# Nanobody variants against the penicillinase repressor

The target was the penicillinase repressor from Bacillota, a DNA-binding protein that controls β-lactamase expression.

Target sequence: MKKLPRISQKEQDVLLVFWRDGGNLTASAIADKGDGLGINTVQAAVRNLLKKEYIEISDIVYSGTVLTRSYKPVISAEQYAAYQLQILKINAKNFSVSNFVEHFKENNELDCLKELK

Starting nanobody: QVQLVESGGGMVQPGGSLRLSCAASGFTFNLYIESWVRRAPGKGPEWVSYIIQKYGLILYADSVKGRFTISRDNAKNTLYLQMNSLKPEDTALYYCARTDIYDPSETYWGQGTQVTVSS

Modelled complex:
Amino acid sequence: MKKLPRISQKEQDVLLVFWRDGGNLTASAIADKGDGLGINTVQAAVRNLLKKEYIEISDIVYSGTVLTRSYKPVISAEQYAAYQLQILKINAKNFSVSNFVEHFKENNELDCLKELK
Amino acid sequence: QVQLVESGGGMVQPGGSLRLSCAASGFTFNLYIESWVRRAPGKGPEWVSYIIQKYGLILYADSVKGRFTISRDNAKNTLYLQMNSLKPEDTALYYCARTDIYDPSETYWGQGTQVTVSS
């Protein structure tokens, strides 16, 4: 599994907009759709997410005399979650997949696991 | 010391073809949005075409789609614009540019090469 660079909370907040609302978003669209995300914060996060290869430029849109970039995610929420689980499994030697699944049963969230098979 | 040098401009009749070149030095080939921009007499800049090698993305302005083709030669670090079916409206000073993928404020320009399409 490819190693994923660590991301900040603000970078994760931007990724959640993509994973919730779909790809091909401009920085202004991300700011509009994100709760509490300012445009300058979004632009800084996007720059870092590009460097970390979580997103890429999907299109360049000509709007009058202004050139605007749009972005799409290239790391899915599932890929991110799988990598985080792997990191926990490696570093917590007592990690049990069966206990992990039991927490979904205990929280009445078993439906979200039906697609893992 | 980064440098972009355009060449290949000239005079051509309507319907003719030209190939512009942009030789780059001091750059890495996967870190930039590479583009052609033109400035017609008395007009502001108009973006013509973009290539982002890292993402395999190629874009054209509607006014040139089907007539112009952007390409690059990685070994020569050279960007090209093949211009076919040229029209008098294509008359302009053509610039190549490189913009950092990560920082839009880091844009580098060439000196421009003149293209004149007239009878």
């Amino acid at each position: 599994m490819k190693k994923l660079p660590r991301i900040s909370q603000k970078e994760q907040d931007v990724l959640l907009v993509f994973w919730r609302d779909g790809g091909n978003l401009t920085a202004s669209a991300i700011a509009d759709k994100g709760d509490g995300l300012g445009i300058n914060t979004v632009q800084a996060a996007v720059r870092n997410l590009l460097k970390k290869e979580y997103i890429e430029i999907s299109d360049i849109v000509y709007s009058g005399t202004v050139l605007t970039r749009s972005y799409k995610p290239v790391i899915s929420a599932e890929q991110y979650a799988a990598y985080q689980l792997q990191i926990l499994k490696i570093n917590a030697k007592n990690f049990s997949v069966s206990n992990f699944v039991e927490h979904f049963k205990e929280n009445n969230e078993l439906d979200c696991l039906k697609e893992l098979k | 010391q980064v440098q972009l040098v355009e060449s290949g401009g000239g005079m051509v009749q309507p319907g003719g073809s030209l190939r512009l070149s942009c030789a780059a030095s001091g750059f890495t080939f996967n870190l930039y949005i590479e583009s052609w921009v033109r400035r017609a007499p008395g007009k502001g800049p108009e973006w013509v075409s973009y290539i982002i090698q890292k993402y395999g993305l190629i874009l054209y302005a509607d006014s040139v789609k089907g007539r112009f083709t952007i390409s690059r030669d990685n070994a020569k670090n050279t960007l090209y614009l093949q211009m076919n079916s040229l029209k008098p409206e294509d008359t302009a000073l053509y610039y190549c540019a490189r913009t950092d993928i990560y920082d839009p404020s880091e844009t580098y320009w060439g000196q421009g090469t003149q293209v004149t399409v007239s009878s």

All structures and all changes in binding were computed, and none was checked by measurement. Residues were numbered sequentially along each chain, not by an antibody scheme.

The starting design sat across the target's strands and a neighboring helix. On the strands, binder I33 in CDR1 and Y50 in CDR2 lay against target I60, while framework W47 met target Y62 and L67. Binder I52 and Y55 touched target I57, with Y55 also reaching target E56, and binder K54 formed a salt bridge with E53 in a target loop.

In CDR3, D100 and I101 made backbone hydrogen bonds to target R69, and binder P104 rested against it. At the helix, binder Y102 lay on target L50 and K51 and made a backbone hydrogen bond to target R47, which also formed a salt bridge with binder D103.

## 1. D103Y and T107I

Binder D103 had paired with target R47, while T107, also in CDR3, had no lasting target contact. Looking at D103Y with T107I, the predicted binding verdict was neutral, and neither edit was kept.

Y103 lay against target R47 and hydrogen-bonded to target K51, and I107 stayed out of the interface. The new contacts may have roughly repaid the lost salt bridge.

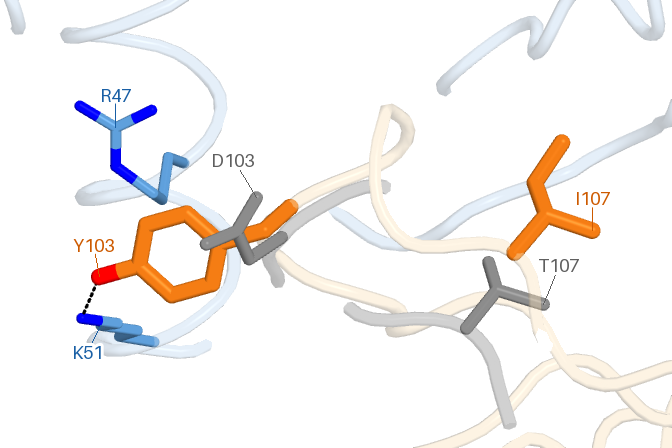
D103Y and T107I are shown with target R47 and K51, with old side chains in gray, new ones in orange and target residues in blue. Throughout, dashed lines are the polar contacts of just the one model drawn; the text follows the consensus of the predictions, so the two can differ.

## 2. I33Y and Y55I

Binder I33 had touched target I60, and binder Y55 had covered target E56 and I57. If these edits were made, binding would be expected to suffer severely.

The candidate could not be placed reliably on the target. Added bulk at 33 or the missing ring at 55 could have been responsible.

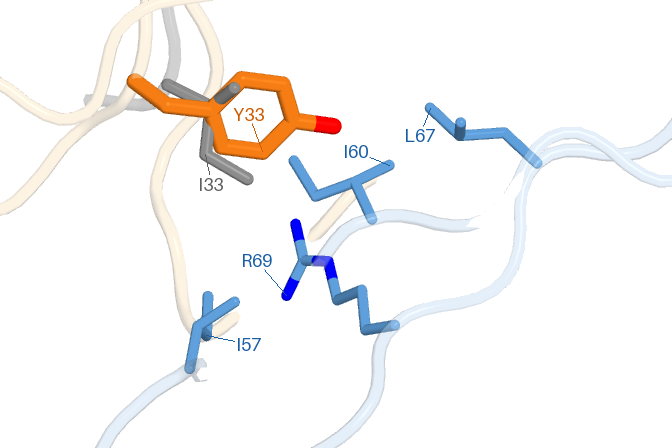
I33Y is laid onto the earlier design's pose, beside target I57, I60, L67 and R69.

## 3. Y55W

This edit enlarged the binder ring that lay over target E56 and I57. With the best design so far as the baseline, Y55W lowered predicted affinity.

The modelled placement was uncertain. Tryptophan's larger ring may have fitted this stretch of strand less well than tyrosine's.

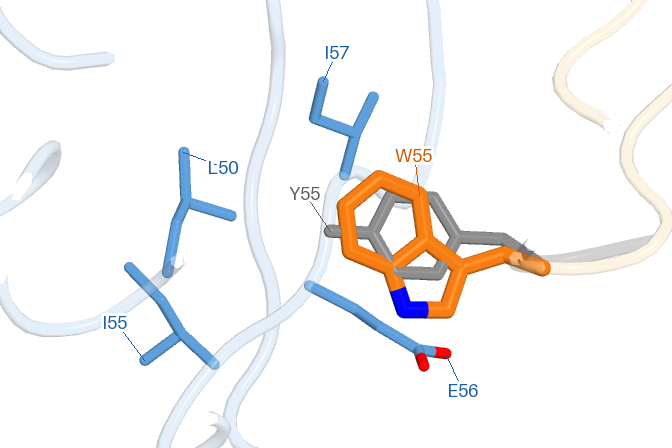
Y55W is shown with target L50, I55, E56 and I57.

## 4. Y55F

Phenylalanine kept the binder's ring beside target E56 and I57 and removed only the hydroxyl. As for Y55F, the binder ended up with far worse predicted binding.

No dependable binding arrangement emerged. The result suggested that the hydroxyl mattered, although the starting contacts showed no hydrogen bond to explain why.

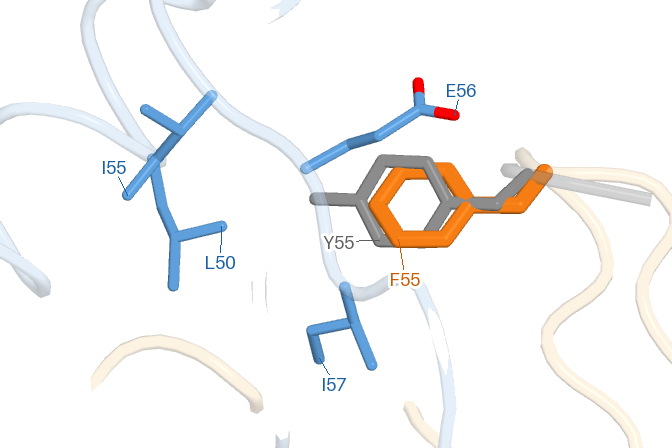
Y55F is overlaid on the earlier design's pose, with target L50, I55, E56 and I57.

## 5. P104E

Binder P104, which rested on target R69, became a negatively charged glutamate. For P104E, the computed binding verdict was neutral, and proline stayed.

E104 kept the contact with target R69 and added a salt bridge to it, but binder D103 lost its bridge to target R47. The gain and loss may have cancelled.

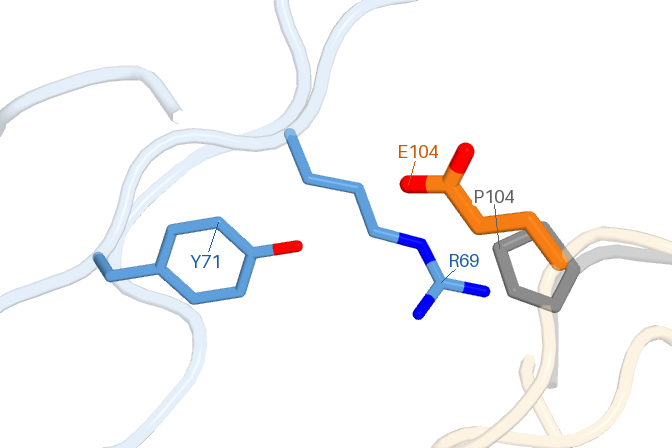
P104E is shown beside target R69 and Y71.

## 6. P104Q

The same proline against target R69 became an uncharged glutamine. If P104Q were made, binding would be expected to remain about the same.

Q104 still leaned on target R69, and the bridge from binder D103 to target R47 again disappeared. No new bridge replaced it here, which suggested that neither charge pair contributed much.

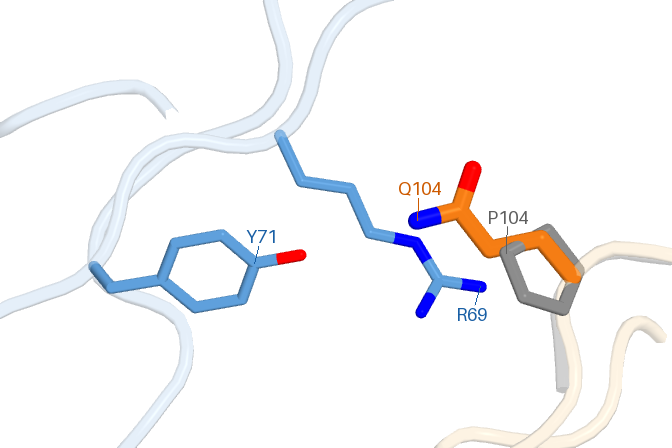
P104Q is shown beside target R69 and Y71.

## 7. Y55M

A flexible methionine replaced the binder tyrosine on target E56 and I57. Against the best design so far, Y55M sharply lowered predicted affinity.

The candidate found no well-defined position. As with phenylalanine, a hydrophobic side chain alone seemed insufficient here.

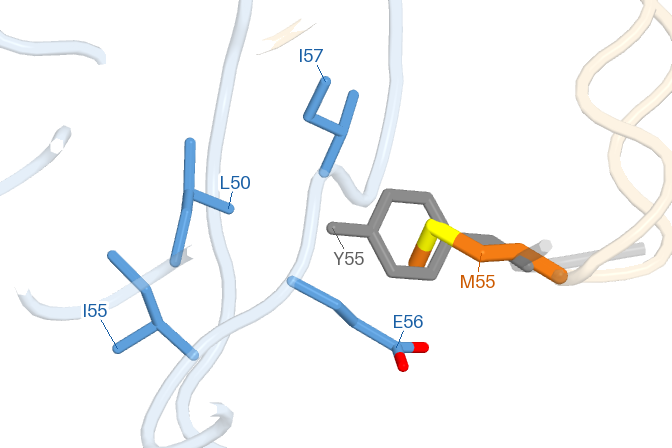
Y55M is placed on the earlier design's pose, near target L50, I55, E56 and I57.

## 8. I33R

Binder I33, in contact with target I60, became a long, charged arginine. With I33R, the binder ended up binding far worse in the prediction.

Its placement was too uncertain to assign contacts. A positive charge probably suited neither the hydrophobic target I60 nor the nearby target R69, and arginine, like the earlier tyrosine, may have been too large.

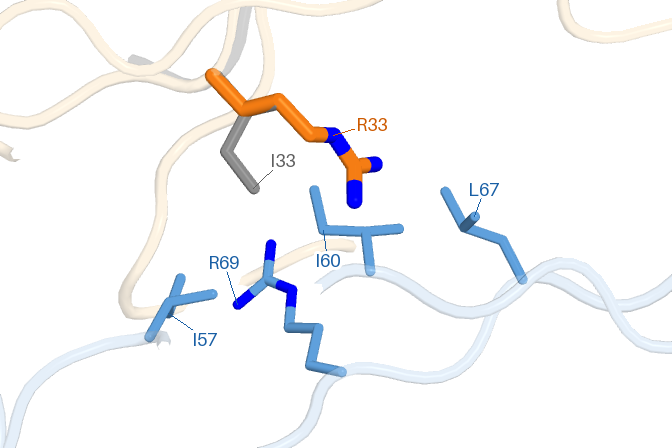
I33R is laid onto the earlier design's pose, among target I57, I60, L67 and R69.

## 9. Y50F

This edit removed the hydroxyl from binder Y50, which lay against target I60. Looking at Y50F, the predicted binding verdict was strongly unfavorable.

No trustworthy complex was obtained. The position may have needed a polar group, but the contact with target I60 did not explain so large a loss.

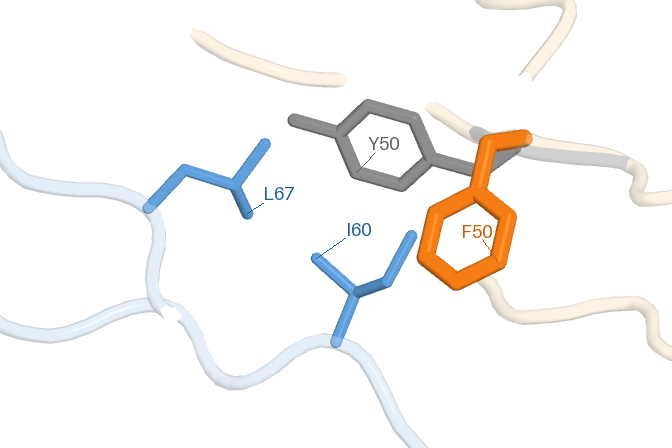
Y50F is overlaid on the earlier design's pose, with target I60 and L67.

## 10. I52F and Y55P

Binder I52 and Y55 had both touched target I57, and Y55 had also met target E56. If both edits were made, binding would be badly compromised, according to the prediction, so the starting design remained the best so far.

The candidate's position was unresolved. Phenylalanine might have crowded the strand, or proline might have distorted CDR2, and the pair did not separate these effects.

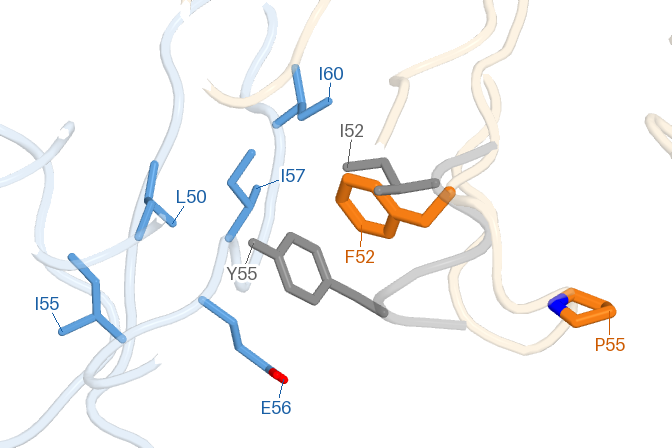
I52F and Y55P are set on the earlier design's pose, with target L50, I55, E56, I57 and I60.

## 11. D100S and D103Y

Binder D100 had made a backbone hydrogen bond to target R69, and binder D103 a salt bridge with target R47. With the best design so far as the baseline, the pair raised predicted affinity, and both edits were carried forward.

S100 preserved the backbone bond, while Y103 lay along target R47 and K51 and hydrogen-bonded to K51. Arginine and lysine have long carbon stems that can support an aromatic ring. D103Y had been neutral alongside T107I, which hinted that D100S contributed, though it was never tried alone.

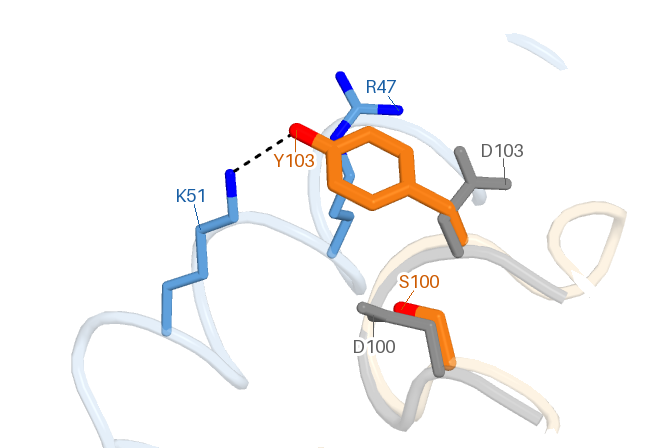
D103Y and D100S are shown with target R47 and K51.

## 12. Y55K

Lysine replaced binder Y55, which had rested on target E56 and I57. As for Y55K, the binder ended up with worse predicted binding, and tyrosine stayed.

K55 formed a salt bridge with target E56 but lost the close fit against E56 and I57. The charge pair was apparently worth less than the ring's contact.

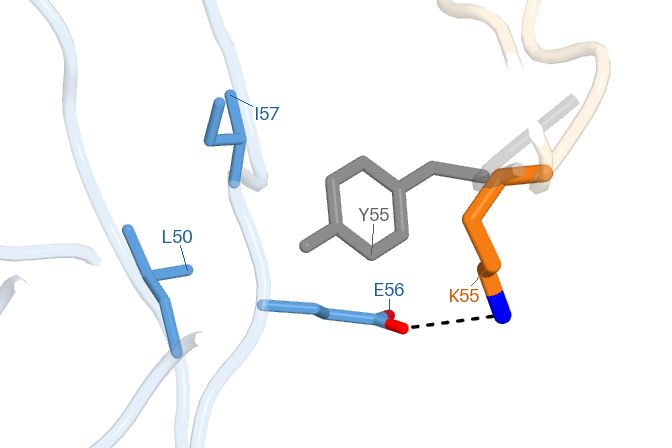
Y55K is shown with target L50, E56 and I57.

## 13. I101W and Y102N

Binder I101 had made a backbone hydrogen bond to target R69, and binder Y102 had lain across target R47, L50 and K51. For these edits together, the computed binding verdict was strongly unfavorable, and both were dropped.

The candidate had no reliable placement. Asparagine probably covered less of the helix, and tryptophan may have crowded the strands, but neither edit was isolated.

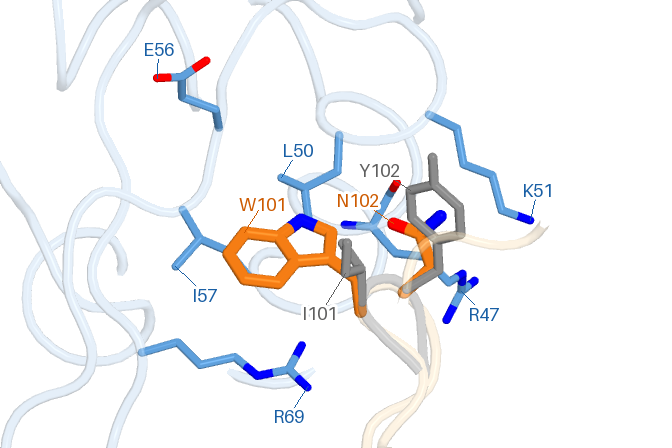
Y102N and I101W are laid onto the earlier design's pose, with target R47, L50, K51, E56, I57 and R69.

## 14. Y55R

Arginine took the place of the binder ring over target E56 and I57. If Y55R were made, binding would be expected to weaken, so it was not kept.

R55 lay against target E56, formed a salt bridge with it and hydrogen-bonded to the backbone of target I57. It also brought its positive charge near target K72. That repulsion and the loss of the ring may have outweighed the new bonds.

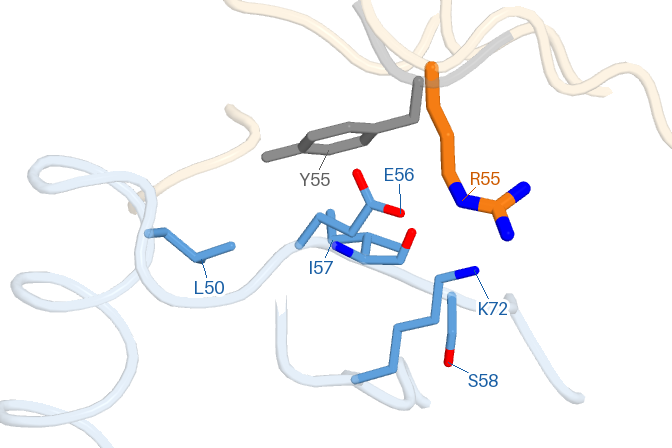
Y55R is shown with target L50, E56, I57, S58 and K72.

## 15. F29S and Y50S

Binder F29 in CDR1 had no persistent target contact, while binder Y50 now touched target I60 and L67. Relative to the best design so far, the pair raised predicted affinity, and both edits were carried forward.

S29 stayed out of the interface, and S50 only grazed target I60. Elsewhere, binder I33 gained contact with target I57, binder L57 with target S58, and binder L59 with target D59. A smaller residue at 50 may have let its neighbors settle onto the strand while retaining a hydroxyl, which Y50F had lacked. A contribution from F29S could not be excluded.

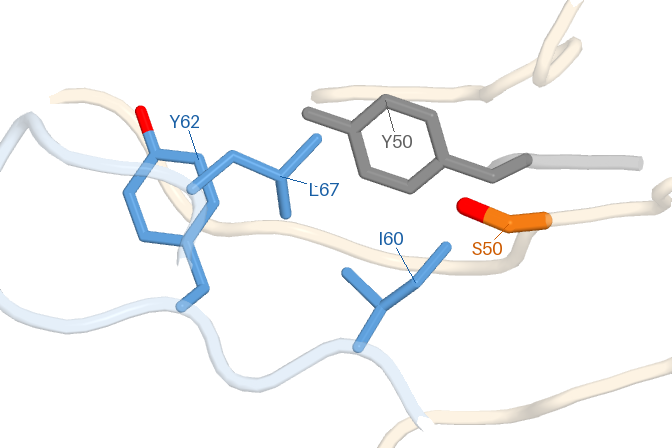
Y50S is shown with target I60, Y62 and L67.

## 16. I101M

Binder I101, which now only brushed target L50, I57 and R69, became an unbranched methionine. With I101M, the binder ended up binding worse in the prediction, and isoleucine stayed.

M101 made a backbone hydrogen bond to target R69, but binder L57 lost contact with target S58. The longer side chain may have shifted the nanobody's seat on the strands.

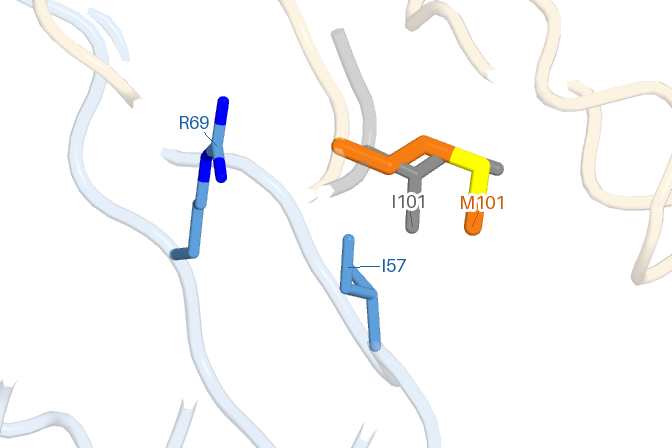
I101M is shown with target I57 and R69.

## 17. T99W

Binder T99 in CDR3, in only glancing contact with target R69, became tryptophan. Looking at T99W, the predicted binding verdict was favorable, and the edit was kept.

W99 pressed against target I60. Binder W47 exchanged its packing against target Y62 for a backbone hydrogen bond, binder I101 gained contact with target I57, and binder L59 lost contact with target I60. The large ring probably covered hydrophobic surface that threonine could not reach.

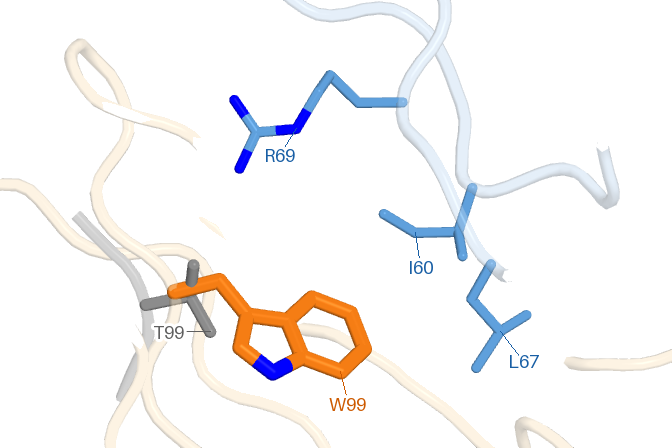
T99W is shown with target I60, L67 and R69.

## The best design and what the target favored

Candidate 17 was the best overall. It carried F29S, Y50S, T99W, D100S and D103Y, was predicted to bind far better than the start, and had a confidently modelled interface.

Final sequence: QVQLVESGGGMVQPGGSLRLSCAASGFTSNLYIESWVRRAPGKGPEWVSSIIQKYGLILYADSVKGRFTISRDNAKNTLYLQMNSLKPEDTALYYCARWSIYYPSETYWGQGTQVTVSS

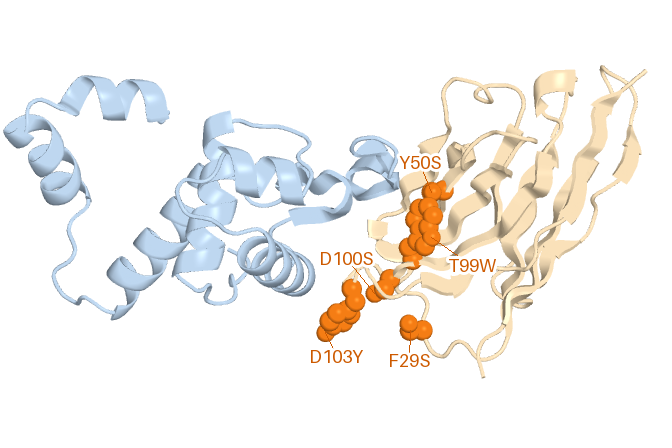
The final complex is shown with the target in pale blue, the binder in pale orange and the side chains that differ from the start as orange spheres.

The predictions favored hydrophobic cover for the target's strands, especially I57 and I60, supplied by binder I33, W47, I52, W99 and I101. Binder L57 and L59 extended that cover, and binder K54 paired with target E53. Tyrosine at binder 55 outranked every replacement tried, and a small serine at binder 50 was favored together with F29S.

At the target's helix, the predictions favored tyrosines at binder 102 and 103, lying along target R47, L50 and K51, although Y103 gave a gain only alongside S100. Binder 100 and 101 held target R69 through backbone hydrogen bonds, while binder 104 tolerated proline, glutamate or glutamine.

The changes to avoid in the binder, by these predictions, were any of the tested replacements at 55, arginine at 33, phenylalanine at 50 and methionine at 101. Bulky aromatics at 33, 52 and 101 and asparagine at 102 also fared poorly, but only in paired edits. New salt bridges never improved predicted binding, whereas every favored candidate gained close side-chain packing against the target.